The target is a HEPN domain-containing protein from Pyrobaculum, possibly just one domain of it, and the binder is a nanobody.

Target sequence: MTLFYDFLWEAVRRPRIIIEYANQIGINLPPPPEDFYMRLEYVAKAAKLILEIERDDSVFWRSRCIDAKRFYIEASQDLREMGIVLEDFNLC

Starting nanobody: QVQLVESGGGVVQPGRSLRLSCAASGSISSFNAIGWYRQAPGKQRELVASIINAGDRTNYADSVKGRFTISRDNSKNTMYLQMNSLKPEDTAVYYCYAYRLILSGGYLDDYELYWGQGTQVTVSS

Folding the sequences together gives this model.
Amino acid sequence: MTLFYDFLWEAVRRPRIIIEYANQIGINLPPPPEDFYMRLEYVAKAAKLILEIERDDSVFWRSRCIDAKRFYIEASQDLREMGIVLEDFNLC
Amino acid sequence: QVQLVESGGGVVQPGRSLRLSCAASGSISSFNAIGWYRQAPGKQRELVASIINAGDRTNYADSVKGRFTISRDNSKNTMYLQMNSLKPEDTAVYYCYAYRLILSGGYLDDYELYWGQGTQVTVSS
Repeated sequence: MTLFYDFLWEAVRRPRIIIEYANQIGINLPPPPEDFYMRLEYVAKAAKLILEIERDDSVFWRSRCIDAKRFYIEASQDLREMGIVLEDFNLC
Repeated sequence: QVQLVESGGGVVQPGRSLRLSCAASGSISSFNAIGWYRQAPGKQRELVASIINAGDRTNYADSVKGRFTISRDNSKNTMYLQMNSLKPEDTAVYYCYAYRLILSGGYLDDYELYWGQGTQVTVSS
């Protein structure tokens, strides 16, 4: 039982895991950036796309959406210090 | 702004075939990928088939390999799902989808994701 929140933070460190996951669901993500803050932005945007594609409003989807929203809010705070502004996360 | 409209769903007996179509209001060659998802009652939405425009590669769910074929006609801005040897387990609402990635300096900046409204496929004896 792996929290999607932990998966997203690991994907910032190891982007291959989110790229491979995205491929399994029909998403071909571009190569990840090398810079940490650019990776943070990359994973945040990839997570949102993944959830939109997988959307079925099931309990399982909602649980992952809540986890991704938590990650996204934390990422947005870090990115804001670097002058990067993410769109609001309003999938859930 | 692109609209996707599915057609070709219906009720068929096991072992029969259906062909789904998805007509786009804009060029389908401009998307990074196009494809089909399905959702059966009480189940999670699942990928059925996709075409990745780079290299024109196709992907299929294991449950449909050898039975379903995805294709496209860029001149008609339409993609197709040929469904042969249909089984009751294939009963679902089928959705076409398409996405375009917006890149900045080679990395993901944003995306556009479009869905059709869905077409019901029912395989029942």

The site on the target takes in a helix end and loop from Asn23 to Pro33, a helical face from Met38 to Ile53, and a few outlying loop residues. Numbering runs sequentially along each chain, with no antibody scheme. Every structure and outcome here comes from a computer prediction, not a measurement. Each mutant is built from and compared with the working design, the best so far. Substituted residues are always the nanobody's, and their partners the target's.

Q: What follows from Gly105 to Ser, Tyr107 to Gly and Leu108 to Val in CDR3?

A: The model finds this mutant less likely to bind and cannot place it reliably. Gly105 has no lasting contact, but Tyr107 lies against the target's Pro33 and Met38, and Leu108 against Pro30 and Lys45. Shrinking both plausibly removes useful nonpolar surface.

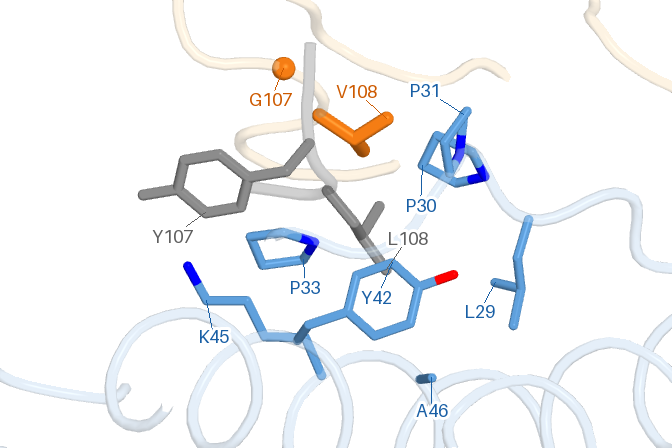
Leu108 to Val and Tyr107 to Gly, overlaid on the earlier pose near Pro30, Pro33 and Lys45, with old side chains gray, new ones orange and target residues blue. Each close-up shows one of several predicted models, with close polar atoms joined by dashes; only those that persist from model to model count as bonds in the text.

Q: What about Tyr99 to Val, also in CDR3?

A: Binding becomes far more likely, by the model. Tyrosine hydrogen-bonds to the backbone of the target's Gly26 and Asn28 and rests on Ile27. Valine gives these up and meets Leu49, so a compact nonpolar group may simply fit better. This becomes the working design.

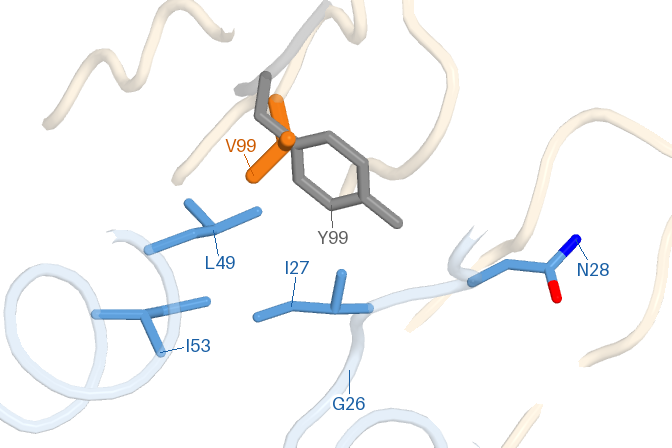
Tyr99 to Val, with the target's Gly26, Ile27, Asn28 and Leu49.

Q: Suppose we combine Arg100 to Glu, Tyr107 to Ser and Asp109 to Asn?

A: The predicted chance of binding falls. Neither residue at 100 holds a contact. Ser107 only grazes the target's Pro33, Met38 and Tyr42, and neutral Asn109 loses the salt bridge to Lys45. Leu108 gains Ala46, but Val99 leaves Leu49. Any of these losses could matter.

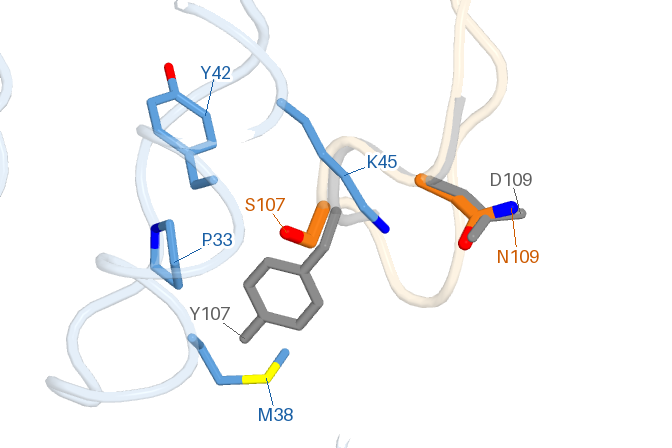
Tyr107 to Ser and Asp109 to Asn, near the target's Pro33, Met38 and Lys45.

Q: How does Ile52 to Lys, in CDR2, fare?

A: It is far less likely to bind, by the model. Isoleucine rests on the target's Asn28. Lysine keeps that contact, adds Gly26 and hydrogen-bonds to the Asn23 backbone. These gains do not explain the drop, though confining a charge without an acidic partner may be costly.

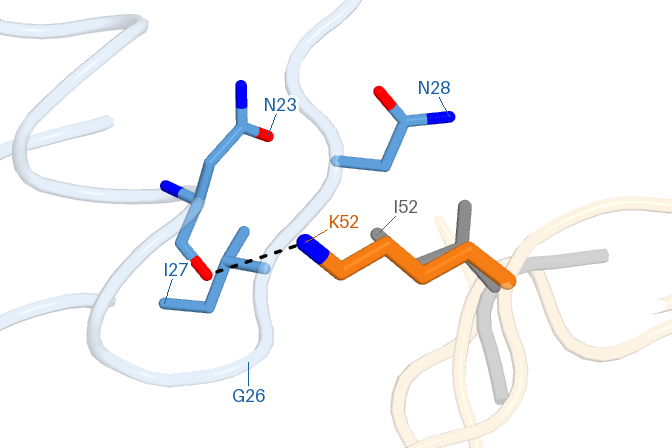
Ile52 to Lys, beside the target's Asn23, Gly26 and Asn28.

Q: What do Leu108 to Phe and Asp109 to Lys do together?

A: The model rates this pair more likely to bind. Phe108 extends leucine's contacts with the target's Pro30 and Lys45 to Leu29, Tyr42 and Ala46, a patch suited to a broad ring. Lys109 trades the salt bridge with Lys45 for one with Glu41, keeping the backbone hydrogen bond to Lys45. The nanobody's Gln44 also bonds to the target's Asp56. Both substitutions join the working design and share the credit.

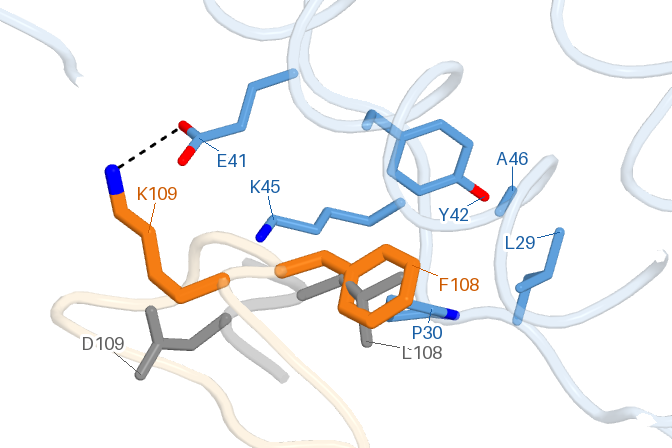
Leu108 to Phe and Asp109 to Lys, among the target's Pro30, Glu41, Tyr42 and Lys45.

Q: And Leu113 to Gln, late in CDR3?

A: Modelled binding is much less likely. Leucine covers the target's Glu52 and Ile53, while polar glutamine merely brushes Glu52. The nanobody shifts, and its Gln44 and Tyr97 lose hydrogen bonds to Asp56 and Gly26. Leucine seems to steady the whole arrangement.

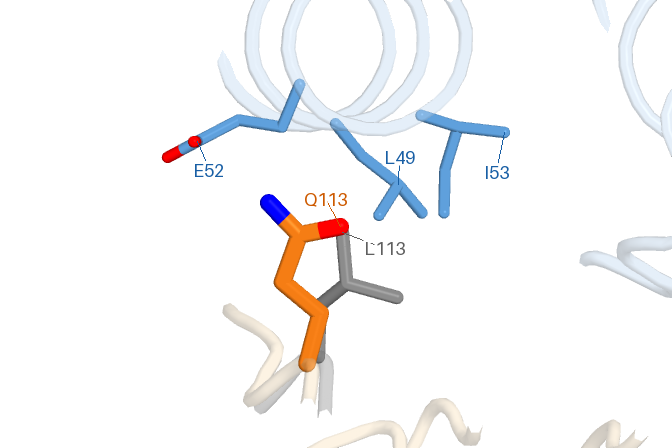
Leu113 to Gln, near the target's Glu52 and Ile53.

Q: What happens with Asn53 to Ser in CDR2, plus Tyr107 to Asp and Phe108 to Glu?

A: The mutant is far less likely to bind, by the model, which settles on no dependable arrangement. Asn53 ordinarily hydrogen-bonds to the target's Asn28, and the two rings cover the surface around Pro30 and Pro33. Acids are probably poor replacements on that largely nonpolar ground.

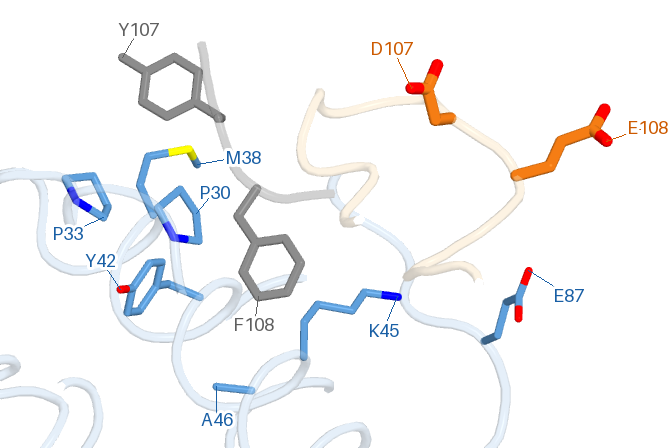
Phe108 to Glu and Tyr107 to Asp, overlaid on the earlier pose near the target's Pro30, Pro33 and Tyr42.

Q: Where does Lys109 to His lead?

A: To a mutant the model considers less likely to bind. Histidine keeps the backbone bond to the target's Lys45, but offers Glu41 a hydrogen bond in place of lysine's salt bridge and packing. Being shorter and mostly neutral, it is presumably the weaker partner.

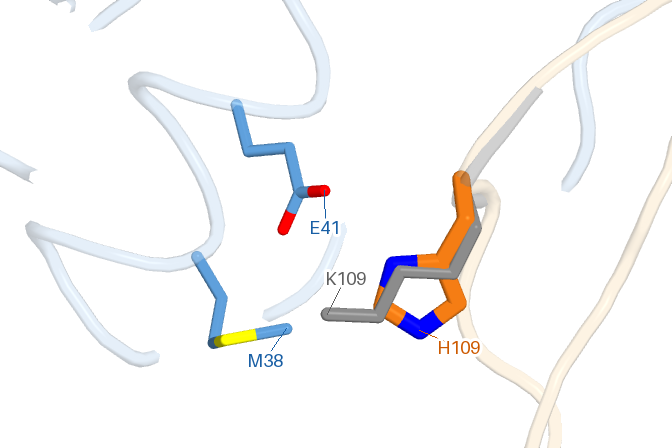
Lys109 to His, with the target's Met38 and Glu41.

Q: How about Asn32 to Phe in CDR1, with Ile52 to Phe?

A: The predicted likelihood of binding drops sharply. Either residue at 32 only skims the target's Asn28. Phe52 spreads beyond Asn28 onto Asn23, Gly26 and Ile27. In CDR3, Asp110 gains a salt bridge to Lys45 while Lys109 loses its backbone bond there. The contacts give no clear cause.

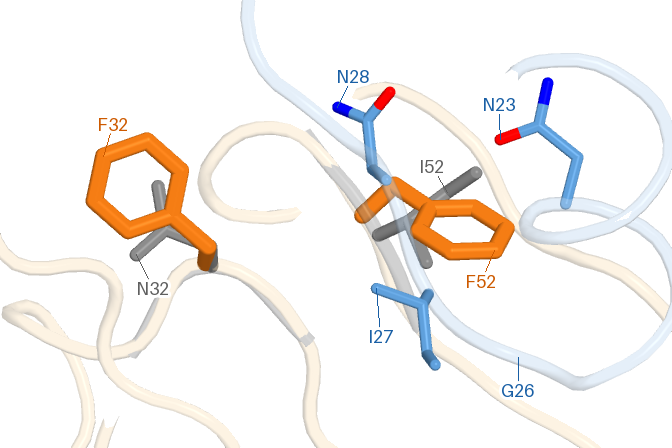
Ile52 to Phe and Asn32 to Phe, along the target's Asn23 and Gly26 to Asn28.

Q: What comes of Ala33 to Tyr in CDR1, with Leu103 to Val and Leu113 to Lys in CDR3?

A: By the model, binding is far less likely. Alanine scarcely reaches the target's loop, whereas Tyr33 presses on Ile27 and Ile53. Val103 nearly lets go of Pro30, and Lys113 forms a salt bridge with Glu52 but abandons Ile53. The nanobody moves, and its framework Tyr37 loses Ile25 and Ile53. The new contacts apparently fail to compensate.

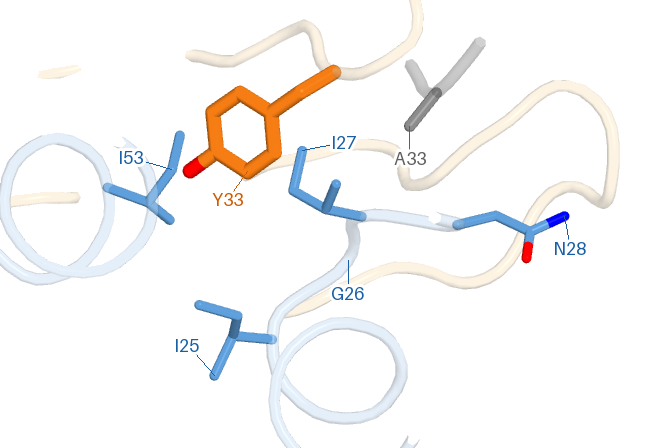
Ala33 to Tyr, near the target's Ile27 and Ile53.

Q: What if we make Ala33 to Asn, Asn53 to Leu and, in CDR3, Tyr111 to His?

A: The model judges this mutant more likely to bind. Asn33 lies along the target's Gly26 to Asn28, its amide hydrogen-bonding to the backbone at both ends. Leu53 gives up the bond to Asn28, and Leu103 loosens from Pro30. His111, like tyrosine, rests on Lys48, Leu49 and Glu52 and bonds to Glu52. Asn33 is the plausible contributor, though it is not tested alone. All three enter the working design.

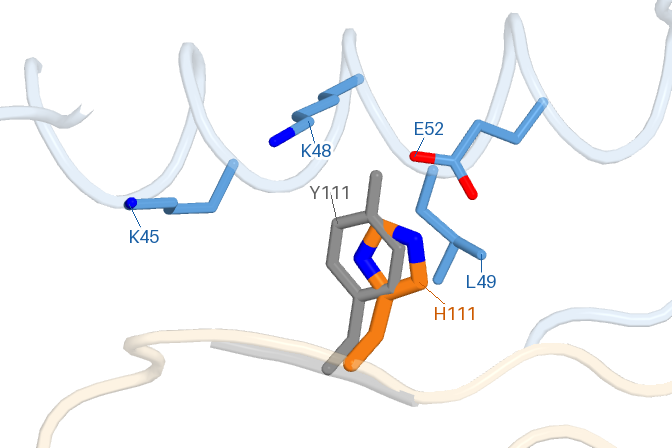
Tyr111 to His, against the target's Lys48, Leu49 and Glu52.

Q: What is the effect of Asn59 to Leu in CDR2, with Leu113 to Lys?

A: Binding is much less likely in the model, and no trustworthy placement emerges. Leucine's side chain cannot reproduce Asn59's hydrogen bond to the target's Asn23 backbone, and lysine puts a charge beside Ile53. Either could be responsible.

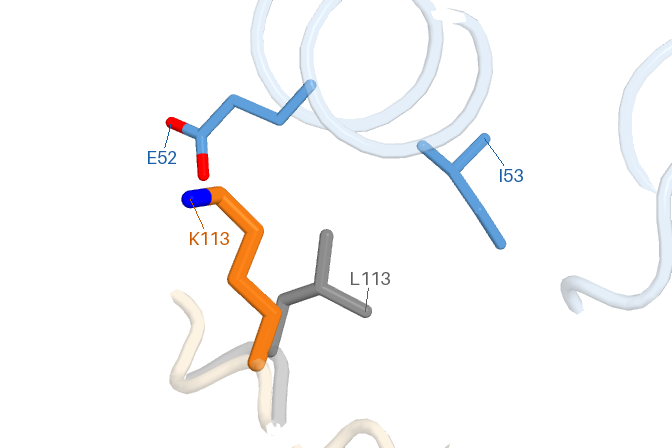
Leu113 to Lys, overlaid on the earlier pose beside the target's Glu52 and Ile53.

Q: And Asn33 to Thr with Leu113 to His?

A: The model makes this mutant far less likely to bind and leaves its position uncertain. Shorter threonine may miss the backbone of the target's Gly26 and Asn28, while histidine may cover Ile53 poorly.

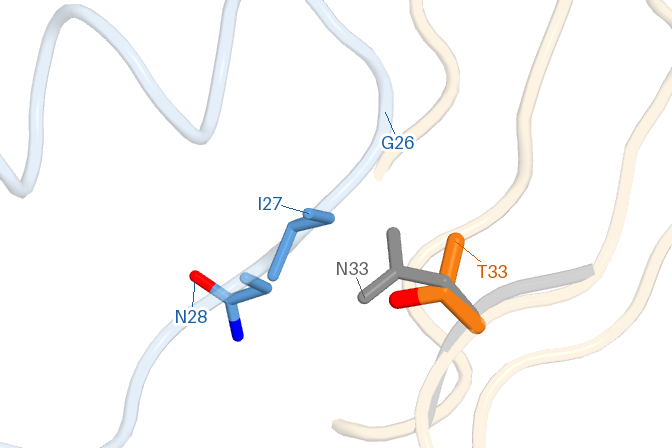
Asn33 to Thr, overlaid on the earlier pose by the target's Gly26, Ile27 and Asn28.

Q: What does Phe108 to Gln do alone?

A: It greatly lowers the modelled chance of binding. Glutamine leaves the patch around the target's Pro30 and Tyr42 for Val85, Leu86 and Glu87. The nanobody shifts and picks up other contacts, but its Tyr107 loses Met38 and its Tyr97 loses Ile53. A nonpolar group at 108 appears to anchor CDR3.

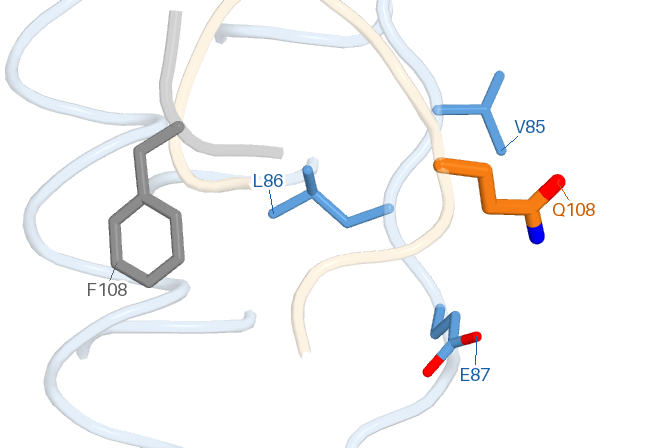
Phe108 to Gln, with the earlier nanobody overlaid on the new pose near the target's Val85, Leu86 and Glu87.

Q: How does Leu103 to Asp turn out?

A: It is less likely to bind, by the model. Leucine's faint touch on the target's Pro30 disappears, and the nanobody's Phe108 loses Leu29. A charge here may unsettle the neighboring nonpolar packing.

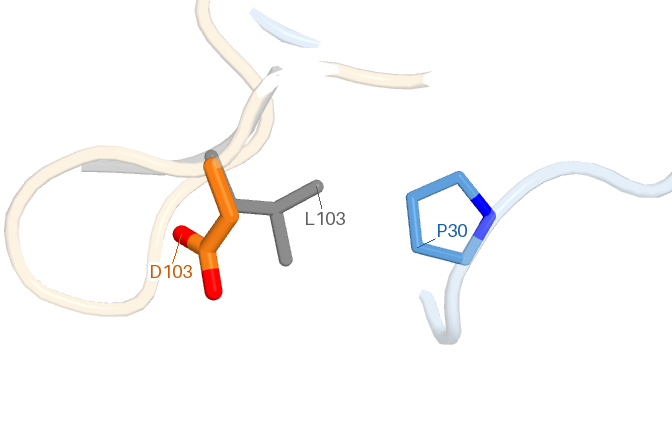
Leu103 to Asp, near the target's Pro30.

Q: What about Asn33 to Ala, Phe108 to Ile and His111 to Tyr?

A: Predicted binding becomes far less likely. Ala33 loses both backbone bonds to the target's loop, although the nanobody's Asn32 gains one to Asn28. Ile108 misses Leu29 and Ala46, and Lys109 parts from Glu41. Tyr111 matches histidine's contacts, so the other two substitutions are likelier causes.

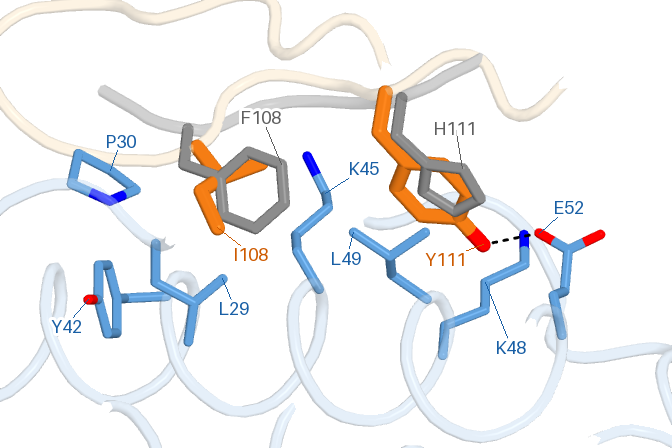
Phe108 to Ile and His111 to Tyr, with the target's Pro30, Tyr42, Leu49 and Glu52.

Q: What results from Ile52 to His, with Leu101 to Val and Phe108 to Trp in CDR3?

A: The model calls this mutant less likely to bind. His52 adds a hydrogen bond to the target's Asn28, while Val101 keeps Pro30 but loses Leu29. Trp108 retains phenylalanine's partners, adding Leu49 and a backbone bond to Lys45. However, Lys109 loses both Glu41 and Lys45, perhaps displaced by the larger ring.

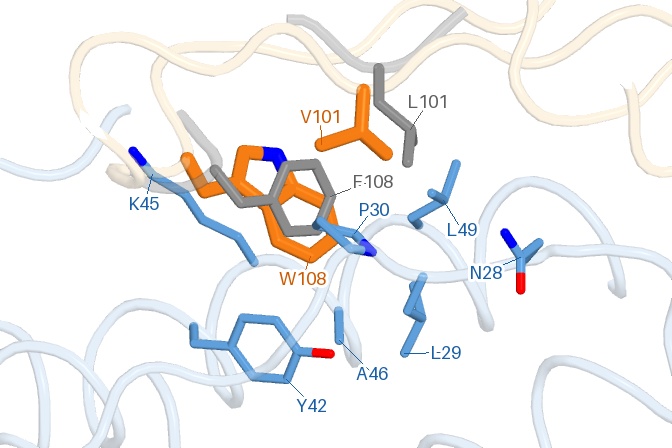
Phe108 to Trp and Leu101 to Val, among the target's Leu29, Pro30, Lys45 and Leu49.

The best design overall carries Ala33 to Asn, Asn53 to Leu, Tyr99 to Val, Leu108 to Phe, Asp109 to Lys and Tyr111 to His. By the model, it is far more likely to bind than the start, and its interface is confidently predicted.

Final nanobody: QVQLVESGGGVVQPGRSLRLSCAASGSISSFNNIGWYRQAPGKQRELVASIILAGDRTNYADSVKGRFTISRDNSKNTMYLQMNSLKPEDTAVYYCYAVRLILSGGYFKDHELYWGQGTQVTVSS

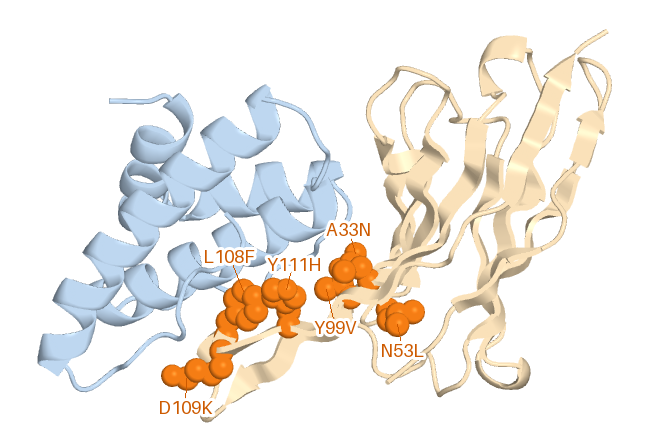
The whole final complex, with the target pale blue, the nanobody pale orange and side chains that differ from the start as orange spheres.

So what does this target want? The predictions favor nonpolar cover for its helical face and proline-rich loop: compact Val99 on Leu49, Leu113 on Ile53, and Phe108 between Pro30 and Tyr42, supported by Leu101, Leu103 and probably Tyr107. Around these, they favor Lys109 opposite Glu41, a hydrogen-bonding ring at 111 by Glu52, and apparently Asn33 against the loop backbone. The nanobody's Tyr37, Asn59 and Tyr97 supply further backbone bonds.

The predictions discourage polar or charged side chains at 108 and 113, an acid at 103, and tyrosine at 99. Every mutant that shrinks Tyr107 or replaces Ile52 also falls back, though mostly alongside other substitutions. Extra contacts alone do not make modelled binding more likely, so judge each by what it displaces.